Mutational Analysis of a Nanobody Designed Against a Glutaredoxin Domain-Containing Protein

Target, a glutaredoxin domain-containing protein: MTKPIKVKMFTKTVCPTCKIAKHQLSFLPVDVDIEEINIETSDEIFTATVIDTDFGGHKSKDFNAQDYLTDVLESMSTPTFEFESGRIVRGFEMGEIAEELGL

Starting nanobody (both chains numbered sequentially): QVQLVQSGGGLVQAGGSLRLSCAASVRHIQFGVMGWYRQAPGKQRELVADISSRGSTNYADSGKGRFTISRDNAKNTVYLQMNRLKPEDTAVYYCHAVPAGVWATPAWGQGTQVTVSS

Structure prediction before any mutation:
Amino acid sequence: MTKPIKVKMFTKTVCPTCKIAKHQLSFLPVDVDIEEINIETSDEIFTATVIDTDFGGHKSKDFNAQDYLTDVLESMSTPTFEFESGRIVRGFEMGEIAEELGL
Amino acid sequence: QVQLVQSGGGLVQAGGSLRLSCAASVRHIQFGVMGWYRQAPGKQRELVADISSRGSTNYADSGKGRFTISRDNAKNTVYLQMNRLKPEDTAVYYCHAVPAGVWATPAWGQGTQVTVSS
């Protein structure tokens, strides 16, 4: 048995491409577990590693969903996909997604 | 597993220069932070410099003004330019990278020896 491949999918309230993406991904021969995060309505806090300019090295910093998308994932697009592997796909780029999924 | 492959290093006379390079084995992983650490015999590993994906840098005092960190995001490669090297810079240098996002697992390079002779 293989576990579903986990992916965070960053969306916004009006996002026709997001609907298309979810539909097309559901037909793939690989189980994908999509956690949808609406950047406009989510109250989830994302903790990411940033440079610690005061003490050197790294520190954790909290981000709301909007700032996480723009500042950590460096994306101006919805949908944006963050895979458990650390791969980030900006926009609905099926070629990149298929590559990540081994298709 | 992401692998970081280092190159550069070697033996150089005091006052000389070296450039270290470190490339990720895959190009599609986004790294939020890349950097360099060093470890001299009998000492703890210490930060030398790090750099964010957007170019913000942080330097340890020991190399400040002599060392320059840079990165090429398209190649997932980080560089350390070391100028005016001193015998005290002799150490094994390790590159370090942290993937962006909440699933970050840091990766380390294999290490490269830098030896500065007087």

All structures were modelled, and the binding outcomes drawn from them are predictions, not measurements.

(1) The first mutant carried D50L in CDR2, where Asp50 had packed against Ile51 on a target strand. Its predicted binding outlook was positive, and it became the parent sequence. Leu50 kept Ile51 and also reached the target's Gly57 and His58, while the nanobody's His96 gained a hydrogen bond to His58 and Val33 lost contact with that residue. Leucine probably covered this patch better, without the cost of shielding a charge from water.

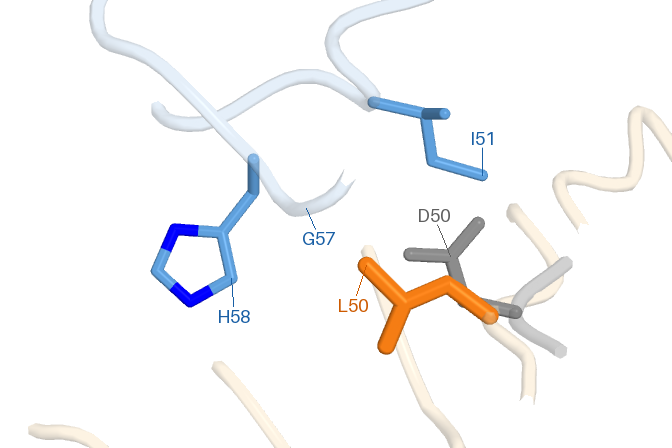
D50L beside target Ile51, Gly57 and His58, with the old side chain gray, the new one orange and target residues blue. Throughout, dashed lines are the polar contacts of just the one model drawn; only those that persist from model to model count as bonds in the text.

(2) H96L, A104G and T105K were combined in CDR3. His96 had hydrogen-bonded to the target's His58, whereas Ala104 and Thr105 had no steady contact. Judged against the parent sequence, the mutant conferred greatly improved predicted binding, and all three mutations were retained. Leu96 packed on His58, framework Tyr37 took over the hydrogen bonding, and framework Leu47 reached target Gly57. Better enclosure of His58 may explain the gain, although Gly104 and Lys105, still without steady contacts, could have altered the loop's shape.

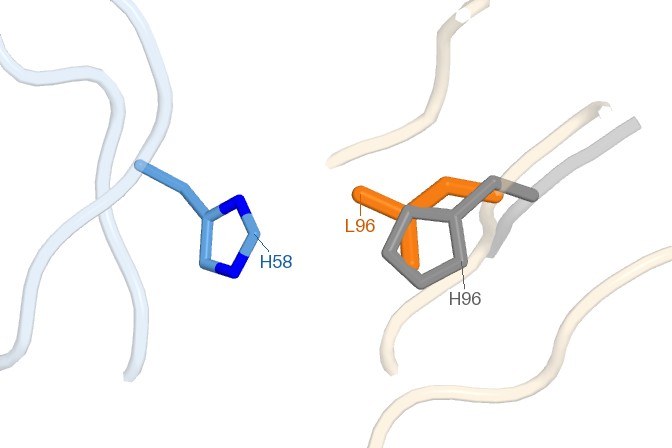
H96L beside target His58.

(3) S52W and R54H altered CDR2, where Ser52 had grazed the target's Ile51 and Arg54 had formed a salt bridge with its Glu74. The pair was predicted to hurt binding severely and was discarded. No reliable pose emerged, so new contacts could not be assigned. Tryptophan may have been too bulky, and the shorter, mostly neutral histidine would be a poor substitute in a salt bridge.

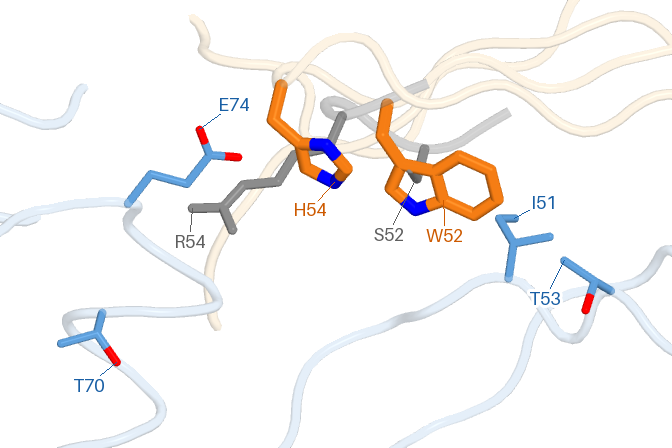
R54H and S52W with target Ile51, Thr53, Thr70 and Glu74.

(4) S56I replaced a CDR2 serine that brushed the target's Ile51, and P106E a CDR3 proline with no steady contact. Relative to the parent sequence, the mutant was expected to bind better, and both mutations were kept. Ile56 remained marginal, but Glu106 hydrogen-bonded to target His58, and Gln30 recovered a bond to the target's Val72 backbone that mutant 2 had lost. The added polar partner for His58 was a plausible cause, though it was not tested alone.

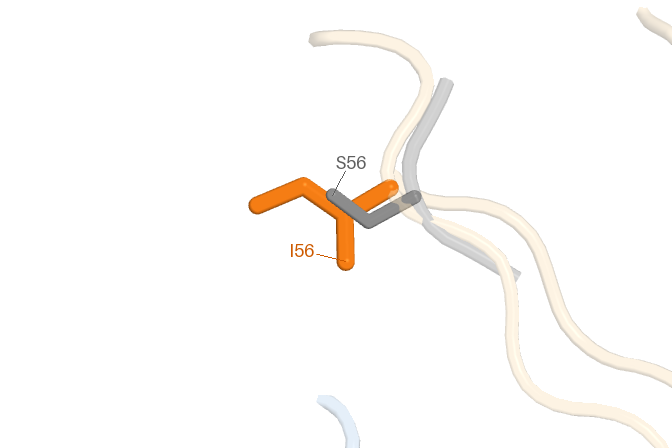
S56I, with no target residue near enough to be drawn.

(5) L50E was paired with V102M. Leu50 had covered the target's Ile51, Gly57 and His58, while CDR3 Val102 had packed on Lys8 and bonded through its backbone to Tyr68 and Glu82. The computation placed this mutant below the parent sequence, which was retained. Glu50 added hydrogen bonds to His58, and Met102 exchanged Lys8 for Phe46, but Tyr37 stopped packing on His58 and Gln30 lost contacts. The new bonds may not have repaid the cost of returning a carboxylate to position 50.

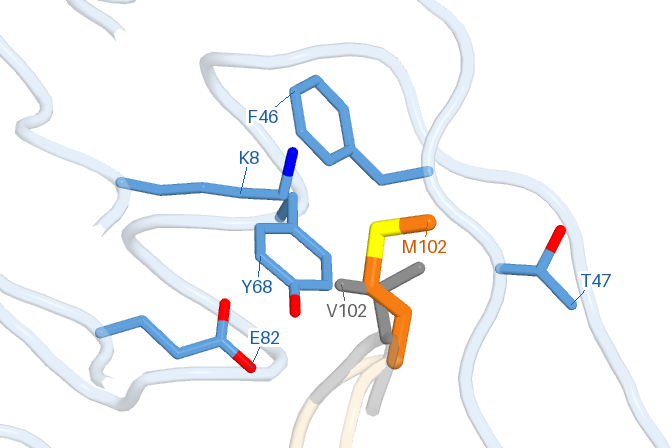
V102M with target Lys8, Phe46, Thr47, Tyr68 and Glu82.

(6) R54Y and V102K replaced the arginine that bound the target's Glu74 and Thr70 backbone, and the valine resting on its Lys8. The modelled outlook was strongly negative, and neither mutation was kept. Tyr54 hydrogen-bonded to the backbone of Thr70 and Asp71 but could not form the salt bridge. Lys102 paired with target Glu44, yet lay close to the positive Lys8. Both the lost attraction and the new repulsion could have contributed.

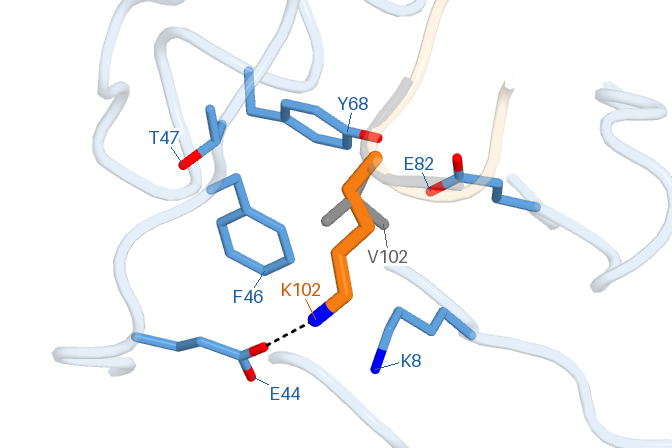
V102K with target Lys8, Glu44, Phe46, Thr47, Tyr68 and Glu82.

(7) Q30Y in CDR1 accompanied L50H. Gln30 had packed on the target's Ile88 and hydrogen-bonded to Glu74, Arg90 and the Val72 backbone, while Leu50 had occupied the Ile51 patch. Against the parent sequence, the pair conferred sharply diminished predicted binding and was rejected. Tyr30 kept only Glu74 and Ile88. His50 bonded to the target's Gly57 backbone, but the nanobody's Val33, Tyr37 and Leu47 each lost packing, suggesting that the polar ring fitted poorly among them.

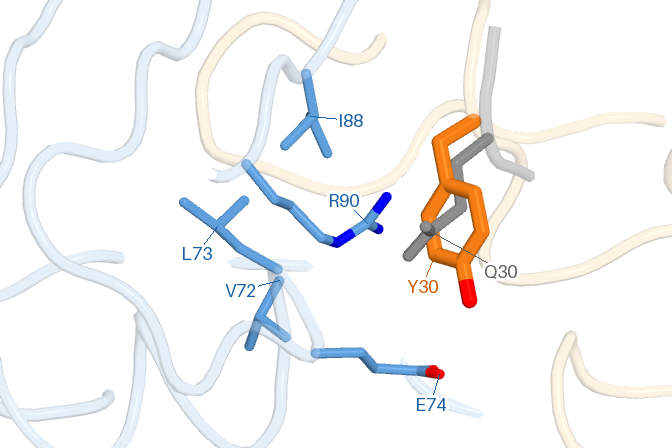
Q30Y with target Val72, Leu73, Glu74, Ile88 and Arg90.

(8) S52D and V98Q changed the serine at the edge of the target's Ile51 and the CDR3 valine on its Thr49. In the model they harmed binding greatly, and both were dropped. Asp52 and Gln98 packed on those same residues, while Tyr37, Leu47 and Arg54 each lost a target contact. Pressing polar groups against this strand without new hydrogen bonds was probably costly.

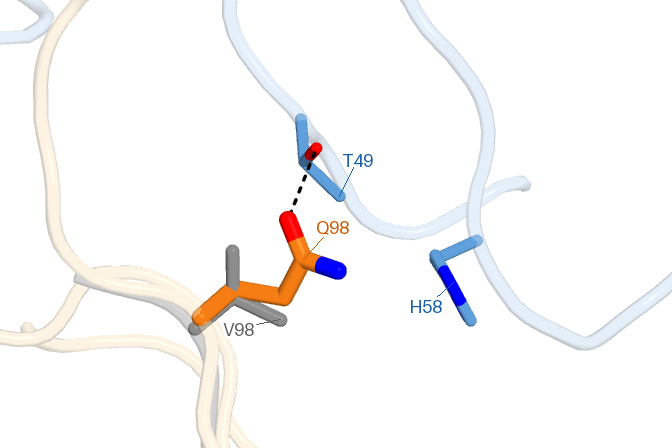
V98Q with target Thr49 and His58.

(9) V102F and W103F altered adjacent CDR3 residues. Val102 had touched the target's Lys8, and Trp103 had spanned two strands, covering Lys6, Val7, Lys8, Glu82, Phe83 and Glu84. The mutant was expected to bind worse than the parent sequence and was set aside. Phe102 preserved the valine's contacts, but Phe103 touched only Glu84. Loss of the broad indole surface was the likeliest explanation.

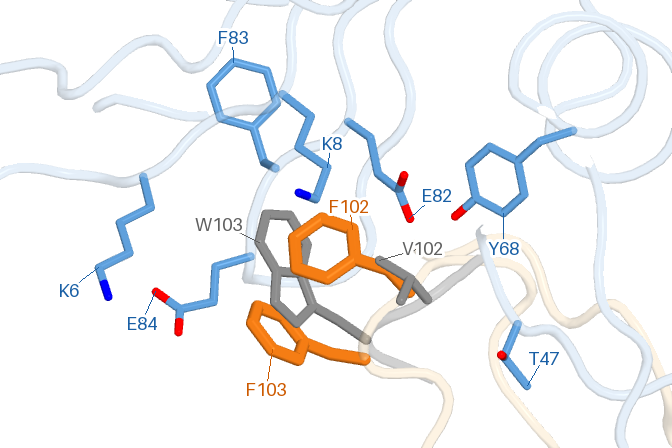
W103F and V102F with target Lys6, Lys8, Thr47, Tyr68, Glu82, Phe83 and Glu84.

(10) W103F was next combined with Q30N, replacing both the strand-spanning tryptophan and the glutamine that bonded to target Val72, Glu74 and Arg90. The prediction ranked this mutant beneath the parent sequence, which again stood. Phe103 held more of the site this time, but missed Lys6 and Val7. Asn30 packed on Ile88 without hydrogen bonds, and Arg54 lost its salt bridge. Both smaller side chains apparently lacked reach.

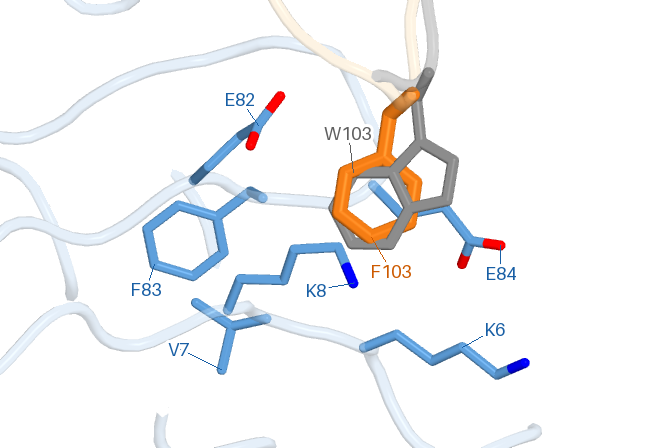
W103F with target Lys6, Val7, Lys8, Glu82, Phe83 and Glu84.

(11) I29V and Q30F lay in CDR1, where Ile29 had packed on the target's Gly86 and Gln30 had made its hydrogen bonds beside Ile88. The computed outlook was favorable, and this mutant became the parent sequence. Val29 kept Gly86. Phe30 gave up the glutamine's bonds but packed on Leu73, Glu74 and Ile88, and formed a backbone-to-backbone hydrogen bond with Gly86. The ring probably suited the nonpolar surface between helix and strand, although Val29 may also have helped. The similar Tyr30 had not reached Leu73, and its result was confounded by L50H.

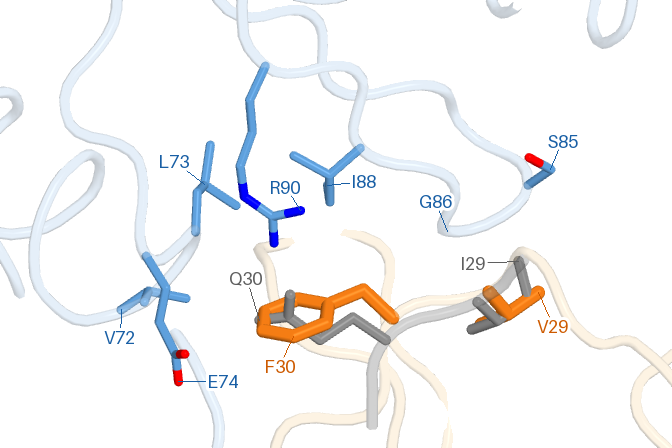
Q30F and I29V with target Val72, Leu73, Glu74, Ser85, Gly86, Ile88 and Arg90.

(12) L50K, R54K and L96S replaced the two leucines on the target's His58 and the arginine bound to its Glu74 and Thr70. Compared with the parent sequence, they conferred much weaker predicted binding and were discarded. Lys50 hydrogen-bonded to His58 but left Ile51, Ser96 made no steady contact, and Tyr37 lost its hydrogen bond. Lys54, despite its charge, kept neither the salt bridge nor the Thr70 bond. Two anchoring regions thus seemed to have loosened together.

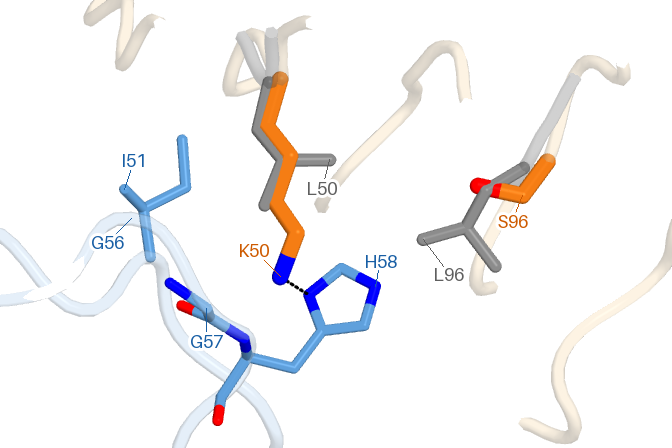
L50K and L96S with target Ile51, Gly56, Gly57 and His58.

(13) L96F alone enlarged the CDR3 leucine that packed on the target's His58. It was predicted to leave binding essentially unchanged, and leucine was retained. Phe96 packed on the same histidine and gained no other partner, suggesting that the site tolerated either hydrophobic side chain without rewarding extra size.

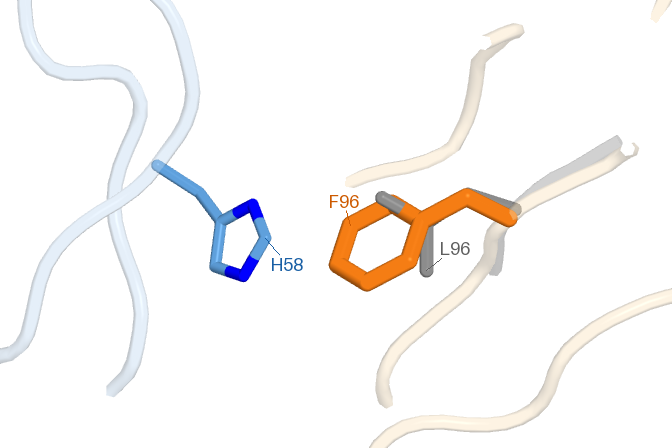
L96F beside target His58.

(14) F30E, S53H and V102R were introduced together. Phe30 had covered the target's Leu73, Glu74 and Ile88, CDR2 Ser53 had hydrogen-bonded to Glu74, and Val102 had packed on Lys8. The mutant was expected to bind less well than the parent sequence and was not kept. His53 preserved the hydrogen bond. Glu30 and Arg102 formed salt bridges with target Arg90 and Glu44, but sat near the like charges of Glu74 and Lys8, respectively. Repulsion, with the loss of Phe30's contacts to Leu73 and Gly86, probably outweighed the new pairs.

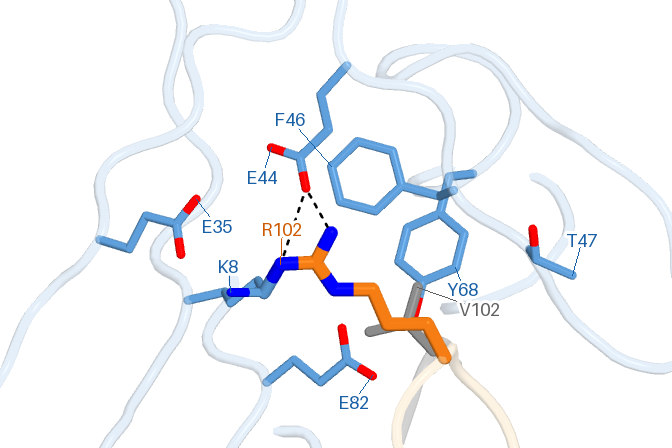
V102R with target Lys8, Glu35, Glu44, Phe46, Thr47, Tyr68 and Glu82.

(15) F30T and E106N replaced the ring lying between the target's Leu73 and Ile88 and the glutamate bonded to its His58. Modelling placed the mutant far below the parent sequence, and it was rejected. Asn106 kept the hydrogen bond, but Thr30 only skimmed Ile88 and Arg90, and Arg54 lost its salt bridge. The vacated space at position 30 seemed the main cause, although the lost charge at 106 could also have mattered.

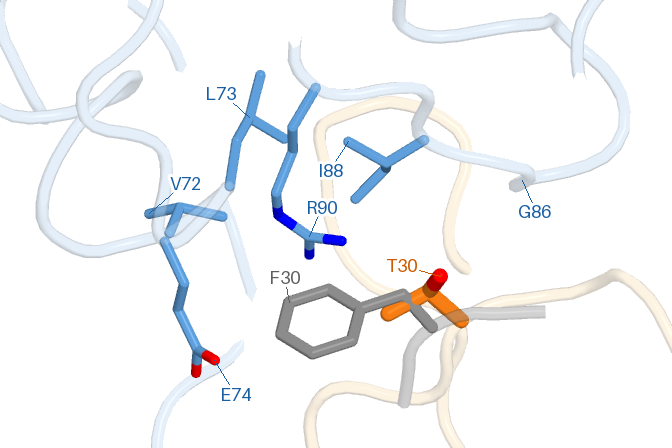
F30T with target Val72, Leu73, Glu74, Gly86, Ile88 and Arg90.

(16) A100Y and W103I altered CDR3, where Ala100 had lightly touched the target's Val72 and Glu82, and Trp103 had lain across the strands bearing Lys8 and Glu82. The predicted outlook was very poor, and the parent sequence was retained. The model gave no dependable pose, leaving the cause uncertain. Isoleucine probably could not replace the flat indole, and tyrosine may have crowded the interface.

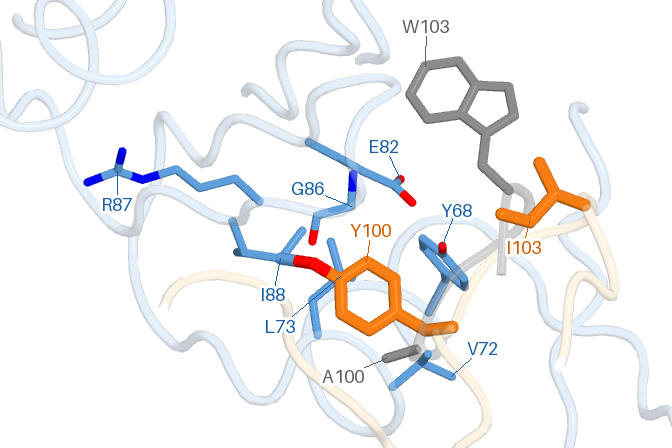
W103I and A100Y with target Tyr68, Val72, Leu73, Glu82, Gly86, Arg87 and Ile88.

The best design overall was mutant 11, which carried I29V, Q30F, D50L, S56I, H96L, A104G, T105K and P106E. Its interface was modelled with confidence, and it was predicted to bind far better than the starting nanobody.

Final sequence: QVQLVQSGGGLVQAGGSLRLSCAASVRHVFFGVMGWYRQAPGKQRELVALISSRGITNYADSGKGRFTISRDNAKNTVYLQMNRLKPEDTAVYYCLAVPAGVWGKEAWGQGTQVTVSS

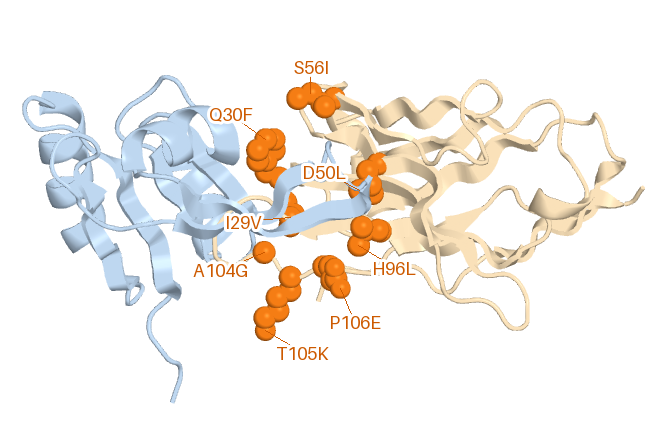
The final complex, with the target pale blue, the nanobody pale orange and side chains that differ from the start as orange spheres.

Taken together, the predictions favored nonpolar packing around the target's Thr49, Ile51, Gly57 and His58. The nanobody supplied this through Val33, Leu47, Leu50, Val98 and either leucine or phenylalanine at 96, while Tyr37 and Glu106 hydrogen-bonded to His58. Elsewhere they favored Phe30 against the target's Leu73 and Ile88, Arg54 and Ser53 engaging Glu74, and Trp103 across the Lys8 and Glu82 strands, beside Val102 with its backbone bonds to Tyr68 and Glu82.

They disfavored designs with charged or polar residues at 50, smaller side chains at 103, short or acidic ones at 30, a positive charge at 102 beside the target's Lys8, or replacements for Ser52, Arg54 or Val98. Only the mutations D50L and L96F were tested singly, so the other preferences remain inferences from combinations. In general, an added hydrogen bond or salt bridge did not improve predicted binding when it came at the expense of packing or sat beside a like charge.